# Substitutions in a minibinder against a Rubrobacter DUF190 domain-containing protein

Target, the DUF190 domain-containing protein from Rubrobacter: MSYSDATRARVYLRESAEFRGEPTYRLIVQAFRRAGITDLSVHRGIMGFDRASGVLSSRPLRFHADLPLVVEAVGDREQVESALPEIRSCLSRGLITLSDVQLYVSD

Starting minibinder: MRVWIMFVLEDSNEEKKKKAKELVDEIDDKILDFIEDVVDESDDDKNGKKNAVFTFDDGTTLRVEAHKAKKDDEIIIAVNIKLEN

Folding the sequences together gives this model.
């Protein structure tokens, strides 16, 4: 059994986000695929909301119907980073996180 | 200033998603306090990362890890949730 180093990217966006008439999450998946990444997934979040920051603690949570999506990619650092400029160009509201991970591969 | 908060479960199991929603609703005042601390964190020029653990009477643990980005008049927070029994 062995470990290999990898980079995990998570791109958080609204499910409804579009760029030039295309769903943004599809454009993100395509950008990762063009970078040679095959370990890709898209997950829907469980809830999300917008709120003015000055009223956070004084109101109960309110949920919106427009759920978050997360596009997750795992690849080597250069693959993942090579996709980011294209992803940033179509991601108007969102968050990208990068993490170092170790992949466990059974022999 | 607007705050957009996203909650994402680390597990795709639908029953766990339902339970995570119920648990967040149960402690929504504590979750709001945590998020306010994340918003108020003065790591001013960097994206921040914060963790919290909430334990329930049945031994269930809700672990949360928040990531923050700040741009213009908007703060975006992604809260990753791990549900453990």
């Amino acid at each position: 059994m062995s470990y290999s180093d990898a980079t995990r990217a998570r791109v958080y966006l609204r499910e409804s986000a579009e760029f030039r008439g295309e769903p943004t999450y599809r454009l993100i998946v395509q950008a990762f695929r063009r970078a040679g990444i095959t370990d890709l997934s898209v997950h829907r979040g469980i809830m999300g909301f917008d709120r003015a920051s000055g009223v956070l603690s004084s109101r109960p949570l309110r949920f919106h119907a427009d759920l978050p999506l997360v596009v997750e990619a795992v690849g080597d650092r250069e693959q993942v980073e090579s996709a980011l400029p294209e992803i940033r160009s179509c991601l108007s509201r969102g968050l990208i996180t990068l993490s170092d991970v170790q992949l466990y591969v059974s022999d | 200033m607007r705050v957009w908060i996203m909650f994402v479960l680390e597990d795709s199991n639908e029953e766990k998603k339902k339970k995570a929603k119920e648990l967040v609703d149960e402690i929504d005042d504590k979750i709001l306090d945590f998020i306010e601390d994340v918003v108020d964190e003065s790591d001013d020029d960097k994206n921040g990362k914060k963790n919290a653990v909430f334990t329930f009477d049945d031994g269930t643990t809700l672990r949360v890890e928040a990531h923050k980005a700040k741009k213009d008049d908007e703060i975006i927070i992604a809260v990753n949730i791990k549900l453990e029994n």

All structures were computer models, and the effects on binding were predicted from them, not measured.

## V3S+H67L

In the binder's first strand, V3 made a backbone hydrogen bond with target R51 and rested against S53. Binder H67, in strand 3, lay on target T97.

Placed in the starting design, the pair seemed inconsequential for predicted binding, so that design remained the parent. S3 kept the hydrogen bond and leaned on target R51, while L67 only grazed target Y12, L95 and T97. Preserved strand pairing may explain the tolerance.

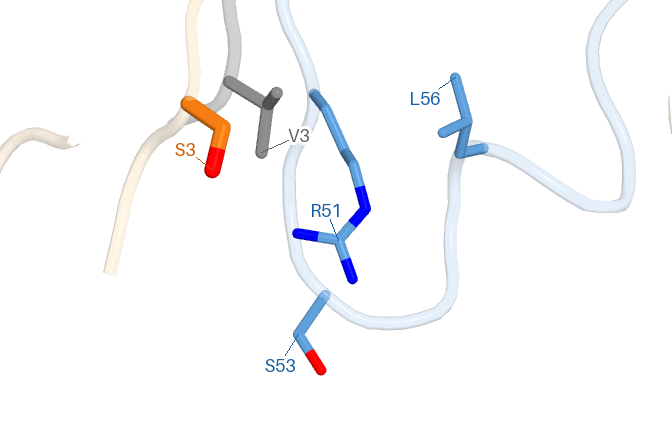
V3S near target R51, S53 and L56, with the old side chain gray, the new one orange and target residues blue. In every panel, a dashed line is a polar contact in that particular model; the text counts only contacts that most of the models share.

## K21A+E36A

Binder K21, in helix 1, touched target I46, and E36, in helix 2, just reached target L56 and S57.

The binder bearing both alanines performed like the parent in the predictions and was not kept. A21 still touched target I46 and A36 still brushed L56, suggesting that neither long, charged side chain had contributed much.

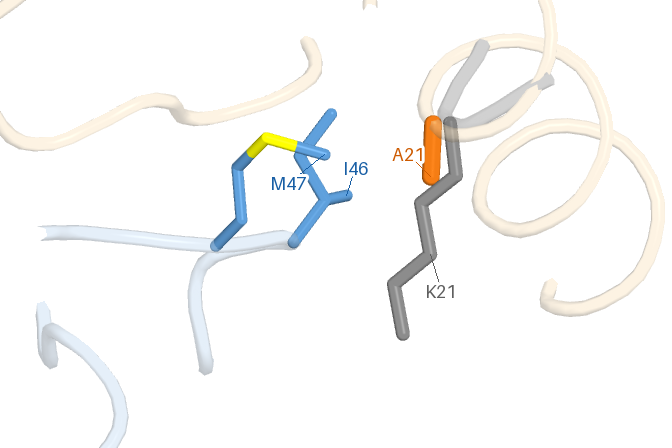
K21A beside target I46 and M47.

## I5V

Binder I5, in strand 1, paired its backbone with target F49 and also packed against that residue.

With I5V in place, the binder was predicted to bind far better, and this mutant became the parent. V5 kept both interactions, and binder I35 gained a contact with target L56. Valine is one carbon smaller but keeps the beta branching that suits a strand, so trimming it may have let helix 2 settle closer to the target.

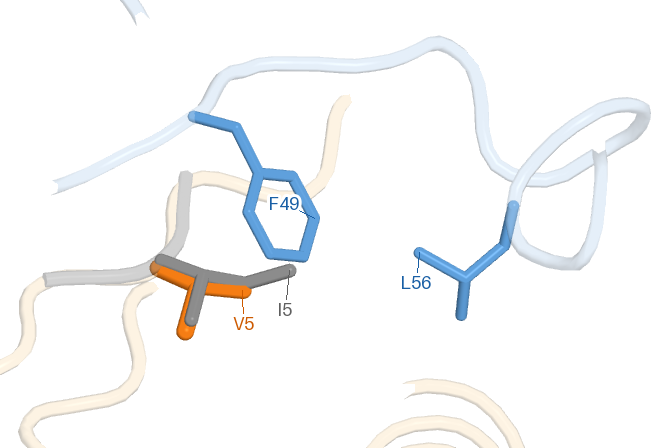
I5V with target F49 and L56.

## F7Y

Further along binder strand 1, F7 formed backbone hydrogen bonds with target I46 and M47 and nestled against both, as well as F49.

Owing to F7Y, the modelled complex weakened greatly, and the parent was retained. The mutant could not be placed reliably on the target, leaving no new contacts to inspect. The added hydroxyl plausibly lacked room or a polar partner in this hydrophobic site.

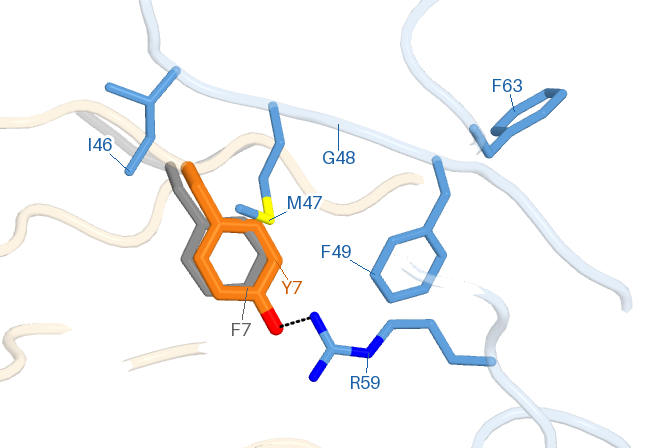
F7Y among target I46, M47, G48, F49, R59 and F63.

## V3A

In the current parent, binder V3 touched target S53 and L56 and paired its backbone with R51.

The V3A mutant was predicted to be far looser than the parent and was dropped. A3 kept only the backbone bond. Its neighbour R2 lost contact with target D50, R51 and A52 and came near the like-charged target R93. Since serine had been tolerated here, albeit alongside H67L in an earlier parent, disturbance of the strand's start seemed a better explanation than lost bulk alone.

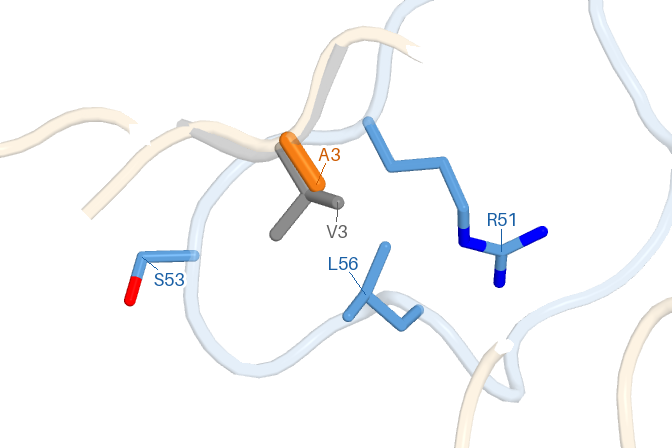
V3A next to target R51, S53 and L56.

## L9V+I76D

Binder L9, in strand 1, scarcely reached target I46, while I76, in strand 4, lay against target R93 and G94.

Together the substitutions appeared favorable to predicted binding, and both were carried forward. V9 packed against target I46. D76 kept the old contacts and added a salt bridge to target R93 and a hydrogen bond to the G94 backbone. Binder A78 also reached target L95, though binder R2 lost its hydrogen bond to target D50. An acid probably suited the nearby arginine better than isoleucine had, but neither substitution was tested alone.

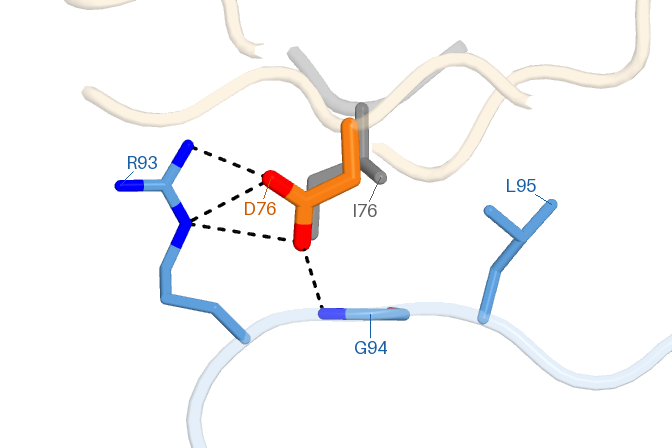
I76D with target R93, G94 and L95.

## D25V+H67Q

Binder D25, in helix 1, made only glancing contact with target F63, and binder H67 sat on target T97.

The binder bearing this pair underperformed the parent in the predictions and was set aside. V25 packed against target F63 and Q67 stayed on T97, while binder K17 lost a hydrogen bond to the backbone of target R44. That loss, or valine's poor fit to a helix, may have outweighed the new hydrophobic contact.

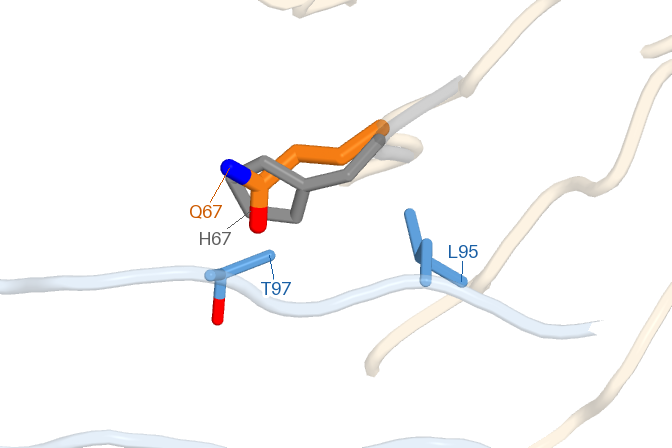
H67Q beside target L95 and T97.

## R2S+I77T

Binder R2, in strand 1, formed a salt bridge with target D50 and lay along R51 and A52. Binder I77, in strand 4, only skimmed target L95.

With R2S+I77T in place, the binder was expected to bind far worse, so the parent stood. S2 hydrogen-bonded to target R93 instead. Despite some gains elsewhere, binder V3 came away from target S53 and L56, and binder D28 stopped packing on target L61. The interface may have shifted, or the more polar T77 may have unsettled the binder's fold.

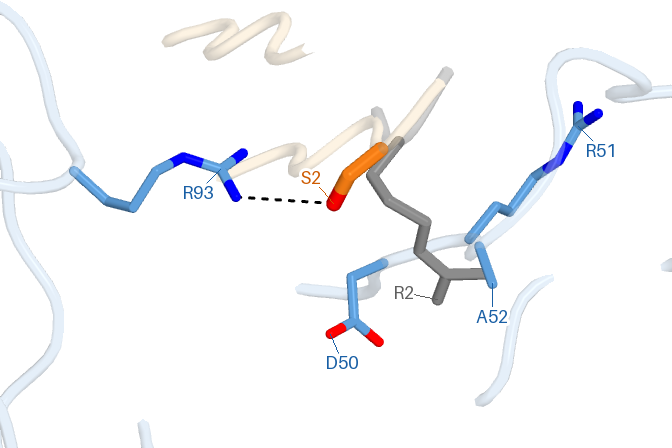
R2S with target D50, R51, A52 and R93.

## F7I+I35Y

Binder F7 contacted target I46, M47 and F49, and I35, in helix 2, touched target L56.

The double substitution weakened the predicted complex sharply and was discarded. I7 held its contacts with target I46 and M47 but lost F49, which Y35 now touched in place of L56. Binder R2 and V3 also lost packing. The new tyrosine apparently could not stand in for the ring at position 7, though it may have done harm of its own.

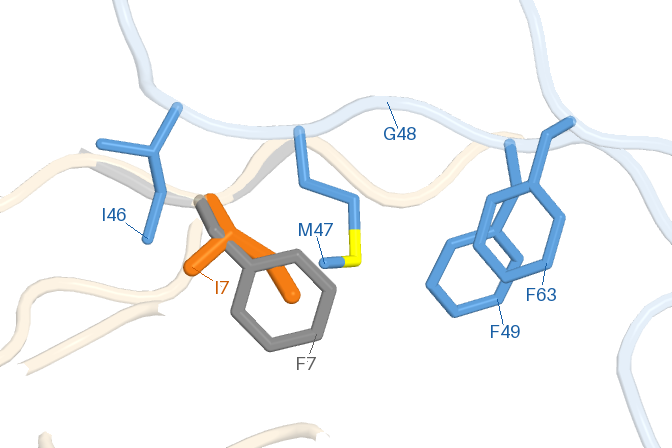
F7I among target I46, M47, G48, F49 and F63.

## W4L+N80V

Binder W4, in strand 1, spread across target L13, R14, D50 and R93. Binder N80, in strand 4, hydrogen-bonded to target Y12.

This mutant was computed to be tighter than the parent and replaced it. L4 touched just target R14 and R93, and V80 packed against target Y12. Binder R2 regained its hydrogen bond to target D50, binder I75 made one to target R93, and binder V8 reached target G45. The smaller leucine may have let the strands seat better, and valine may have suited the tyrosine ring, but their shares could not be separated.

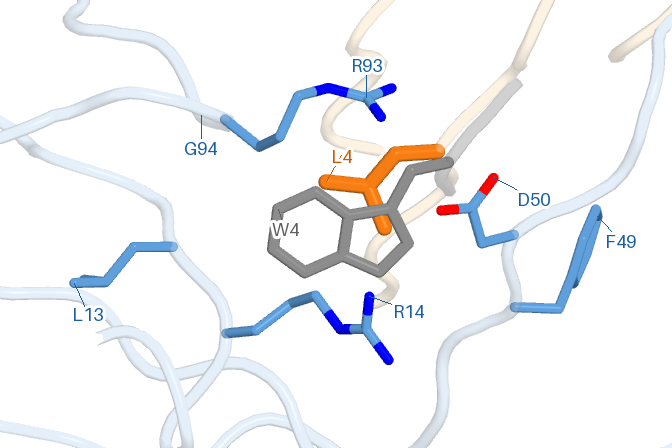
W4L surrounded by target L13, R14, F49, D50, R93 and G94.

## R2K+I75V

Binder R2 held target D50 through a salt bridge and a hydrogen bond and touched R51 and A52. Binder I75, in strand 4, bonded through its backbone to target R93.

These substitutions seemed to make little difference to predicted binding and were not adopted. V75 kept the backbone bond, whereas K2 gave up the arginine's contacts and sat near the positive target R93. Binder F7 and I31 gained packing on target L61, perhaps offsetting losses here and in helix 2. The lost D50 salt bridge was therefore unlikely to explain R2S+I77T by itself.

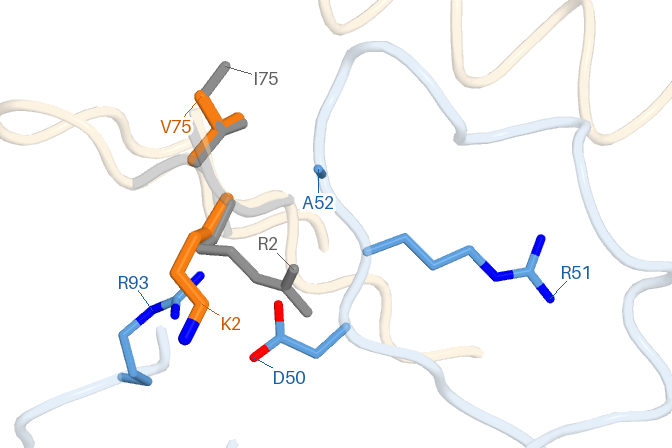
R2K+I75V with target D50, R51, A52 and R93.

## D29E

Binder D29, in helix 2, rested against target R59.

The binder bearing D29E matched the parent in the predictions, and aspartate stayed. E29 had no lasting contact with the target, while binder L32 gained one with target F49. The contact at position 29 was probably dispensable.

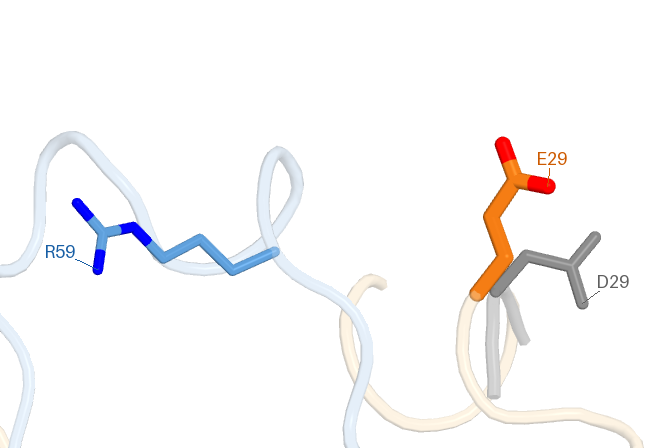
D29E near target R59.

## E10Q+E36R

Binder E10, in the loop after strand 1, formed a salt bridge with target R10. Binder E36 lay at the fringe of target L56 and S57.

With both substitutions in place, the binder was predicted to bind about the same, and the parent was kept. Q10 found no steady partner, and R36 remained as peripheral as the glutamate had been. The salt bridge apparently added little, as is common when water competes for the charges.

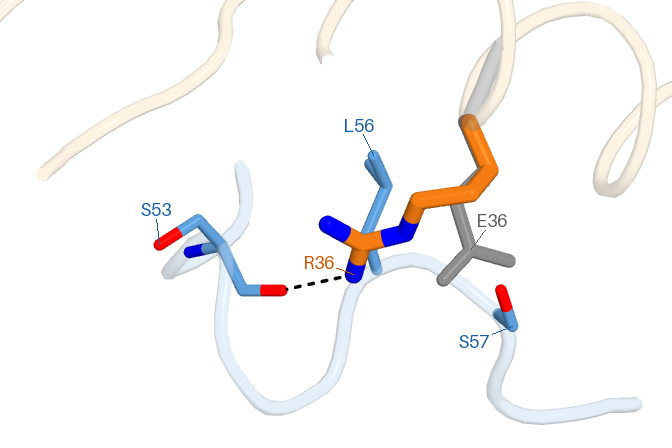
E36R beside target S53, L56 and S57.

## L4R

Binder L4 lay against two target arginines, R14 and R93.

Owing to L4R, the modelled complex weakened, so leucine was retained. R4 touched both arginines and hydrogen-bonded to the backbone of target R93, but it brought another positive charge close to them. Repulsion probably outweighed the added bond. Binder R2 also lost some contact with target D50, and binder V80 left target Y12.

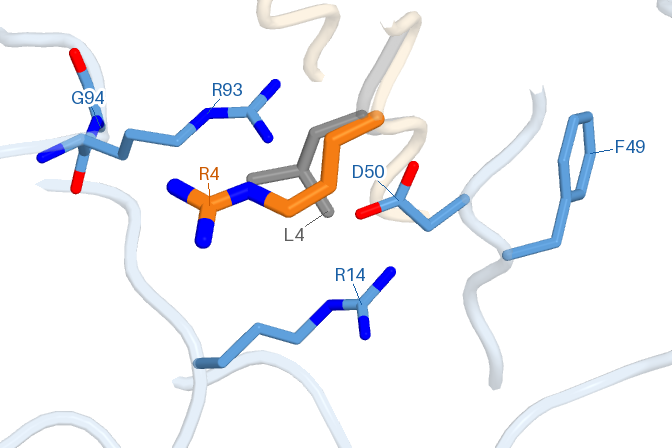
L4R with target R14, F49, D50, R93 and G94.

## E10H+V80A

Binder E10 paired with the charge of target R10, and binder V80 sat against target Y12.

The mutant was predicted to be much looser than the parent and went no further. No dependable binding arrangement emerged. Because E10Q+E36R had shed the same salt bridge harmlessly, suspicion fell on histidine itself or on shrinking position 80, without contacts to decide between them.

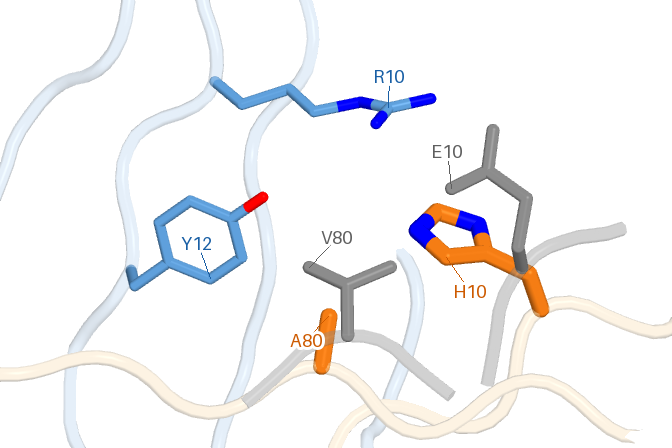
E10H+V80A laid onto the parent's pose, with target R10 and Y12.

## L4G+M6R

In binder strand 1, L4 touched target R14 and R93, while M6 fitted against target Y12, L13 and P68.

The pair appeared highly unfavorable to predicted binding and was rejected. The mutant's position on the target was too uncertain to assign contacts. Glycine could have removed packing and made the strand floppy, while arginine would have pushed a charge into a largely nonpolar patch.

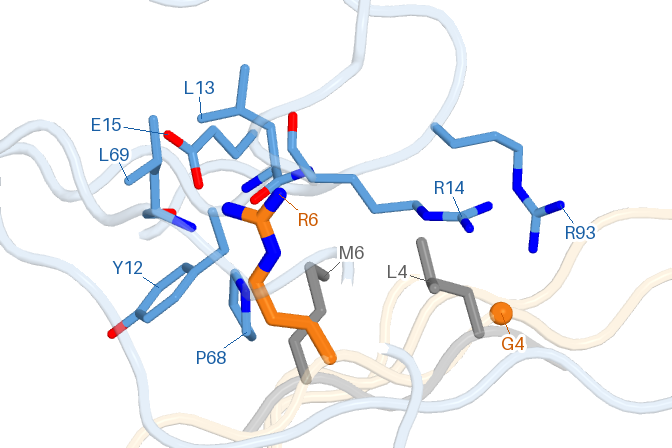
L4G+M6R overlaid on the parent's pose, with target Y12, L13, R14, E15, P68, L69 and R93.

## V5W+D29W

Binder V5 paired with and packed against target F49, and binder D29 touched target R59.

The binder bearing two tryptophans fell far short of the parent in the predictions and was not kept. It had no trustworthy bound structure. Crowding at position 5 seemed the likelier cause, since even isoleucine had fared much worse than valine there, but W29 could have contributed.

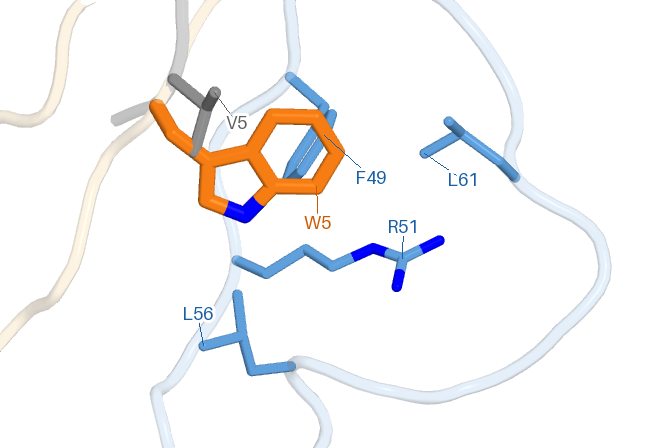
V5W placed on the parent's pose, near target F49, R51, L56 and L61.

## M1T+V9W

At the binder's N-terminus, M1 shared a backbone hydrogen bond with target S53. Binder V9 lay against target I46.

With M1T+V9W in place, the binder was expected to bind far worse, and the parent was unchanged. The modelling gave no convincing placement from which to read contacts. Threonine could in principle make the same backbone bond, so the bulk of W9 was the more plausible cause, though it was not isolated.

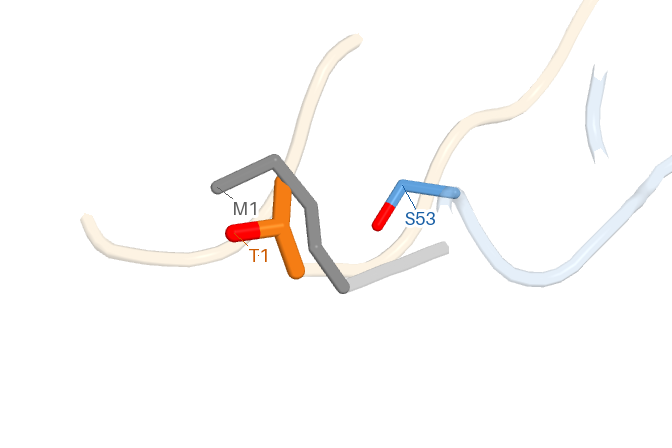
M1T superimposed on the parent's pose, beside target S53.

## The resulting design and what this target wants

The best design carried W4L+I5V+L9V+I76D+N80V. Its interface was modelled with confidence, and it was predicted to bind far better than the start.

Final sequence: MRVLVMFVVEDSNEEKKKKAKELVDEIDDKILDFIEDVVDESDDDKNGKKNAVFTFDDGTTLRVEAHKAKKDDEIDIAVVIKLEN

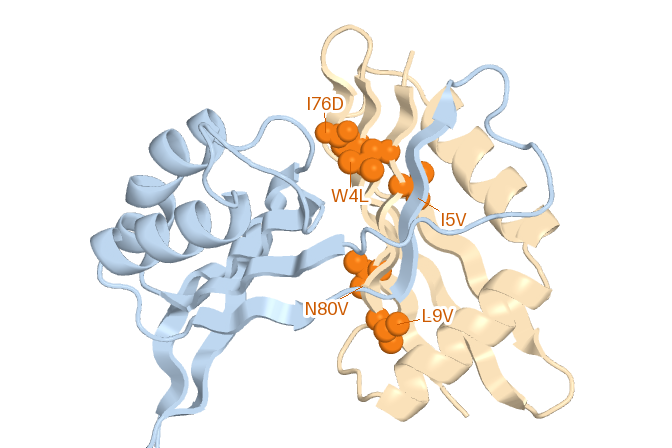
The whole final complex, with the target pale blue, the binder pale orange and side chains that differ from the start as orange spheres.

The predictions favored a first strand whose backbone paired with target I46, M47, F49 and R51 and whose hydrophobic side chains were closely sized to their sites. The clearest evidence, from single substitutions, supported valine over isoleucine at binder position 5, phenylalanine over tyrosine at 7, valine over alanine at 3 and leucine over arginine at 4. The best design also placed M6 and V8 against target Y12, and V9 against target I46.

On binder strand 4, the predictions favored an acid at 76 facing target R93 and a compact hydrophobic residue at 80 facing target Y12, although each arrived with a second substitution. Binder helix 2 supplied further packing on target L56 and L61. Binder positions 10, 21, 29 and 36 each tolerated at least one replacement, as did position 2 when it stayed positive.

The predictions argued against a positive charge at binder position 4, between target R14 and R93, and against a hydroxyl on the ring at 7. Less certainly, because the evidence came from double mutants, they also disfavored tryptophan at 5 or 9, glycine at 4, arginine at 6 and loss of the aromatic ring at 7.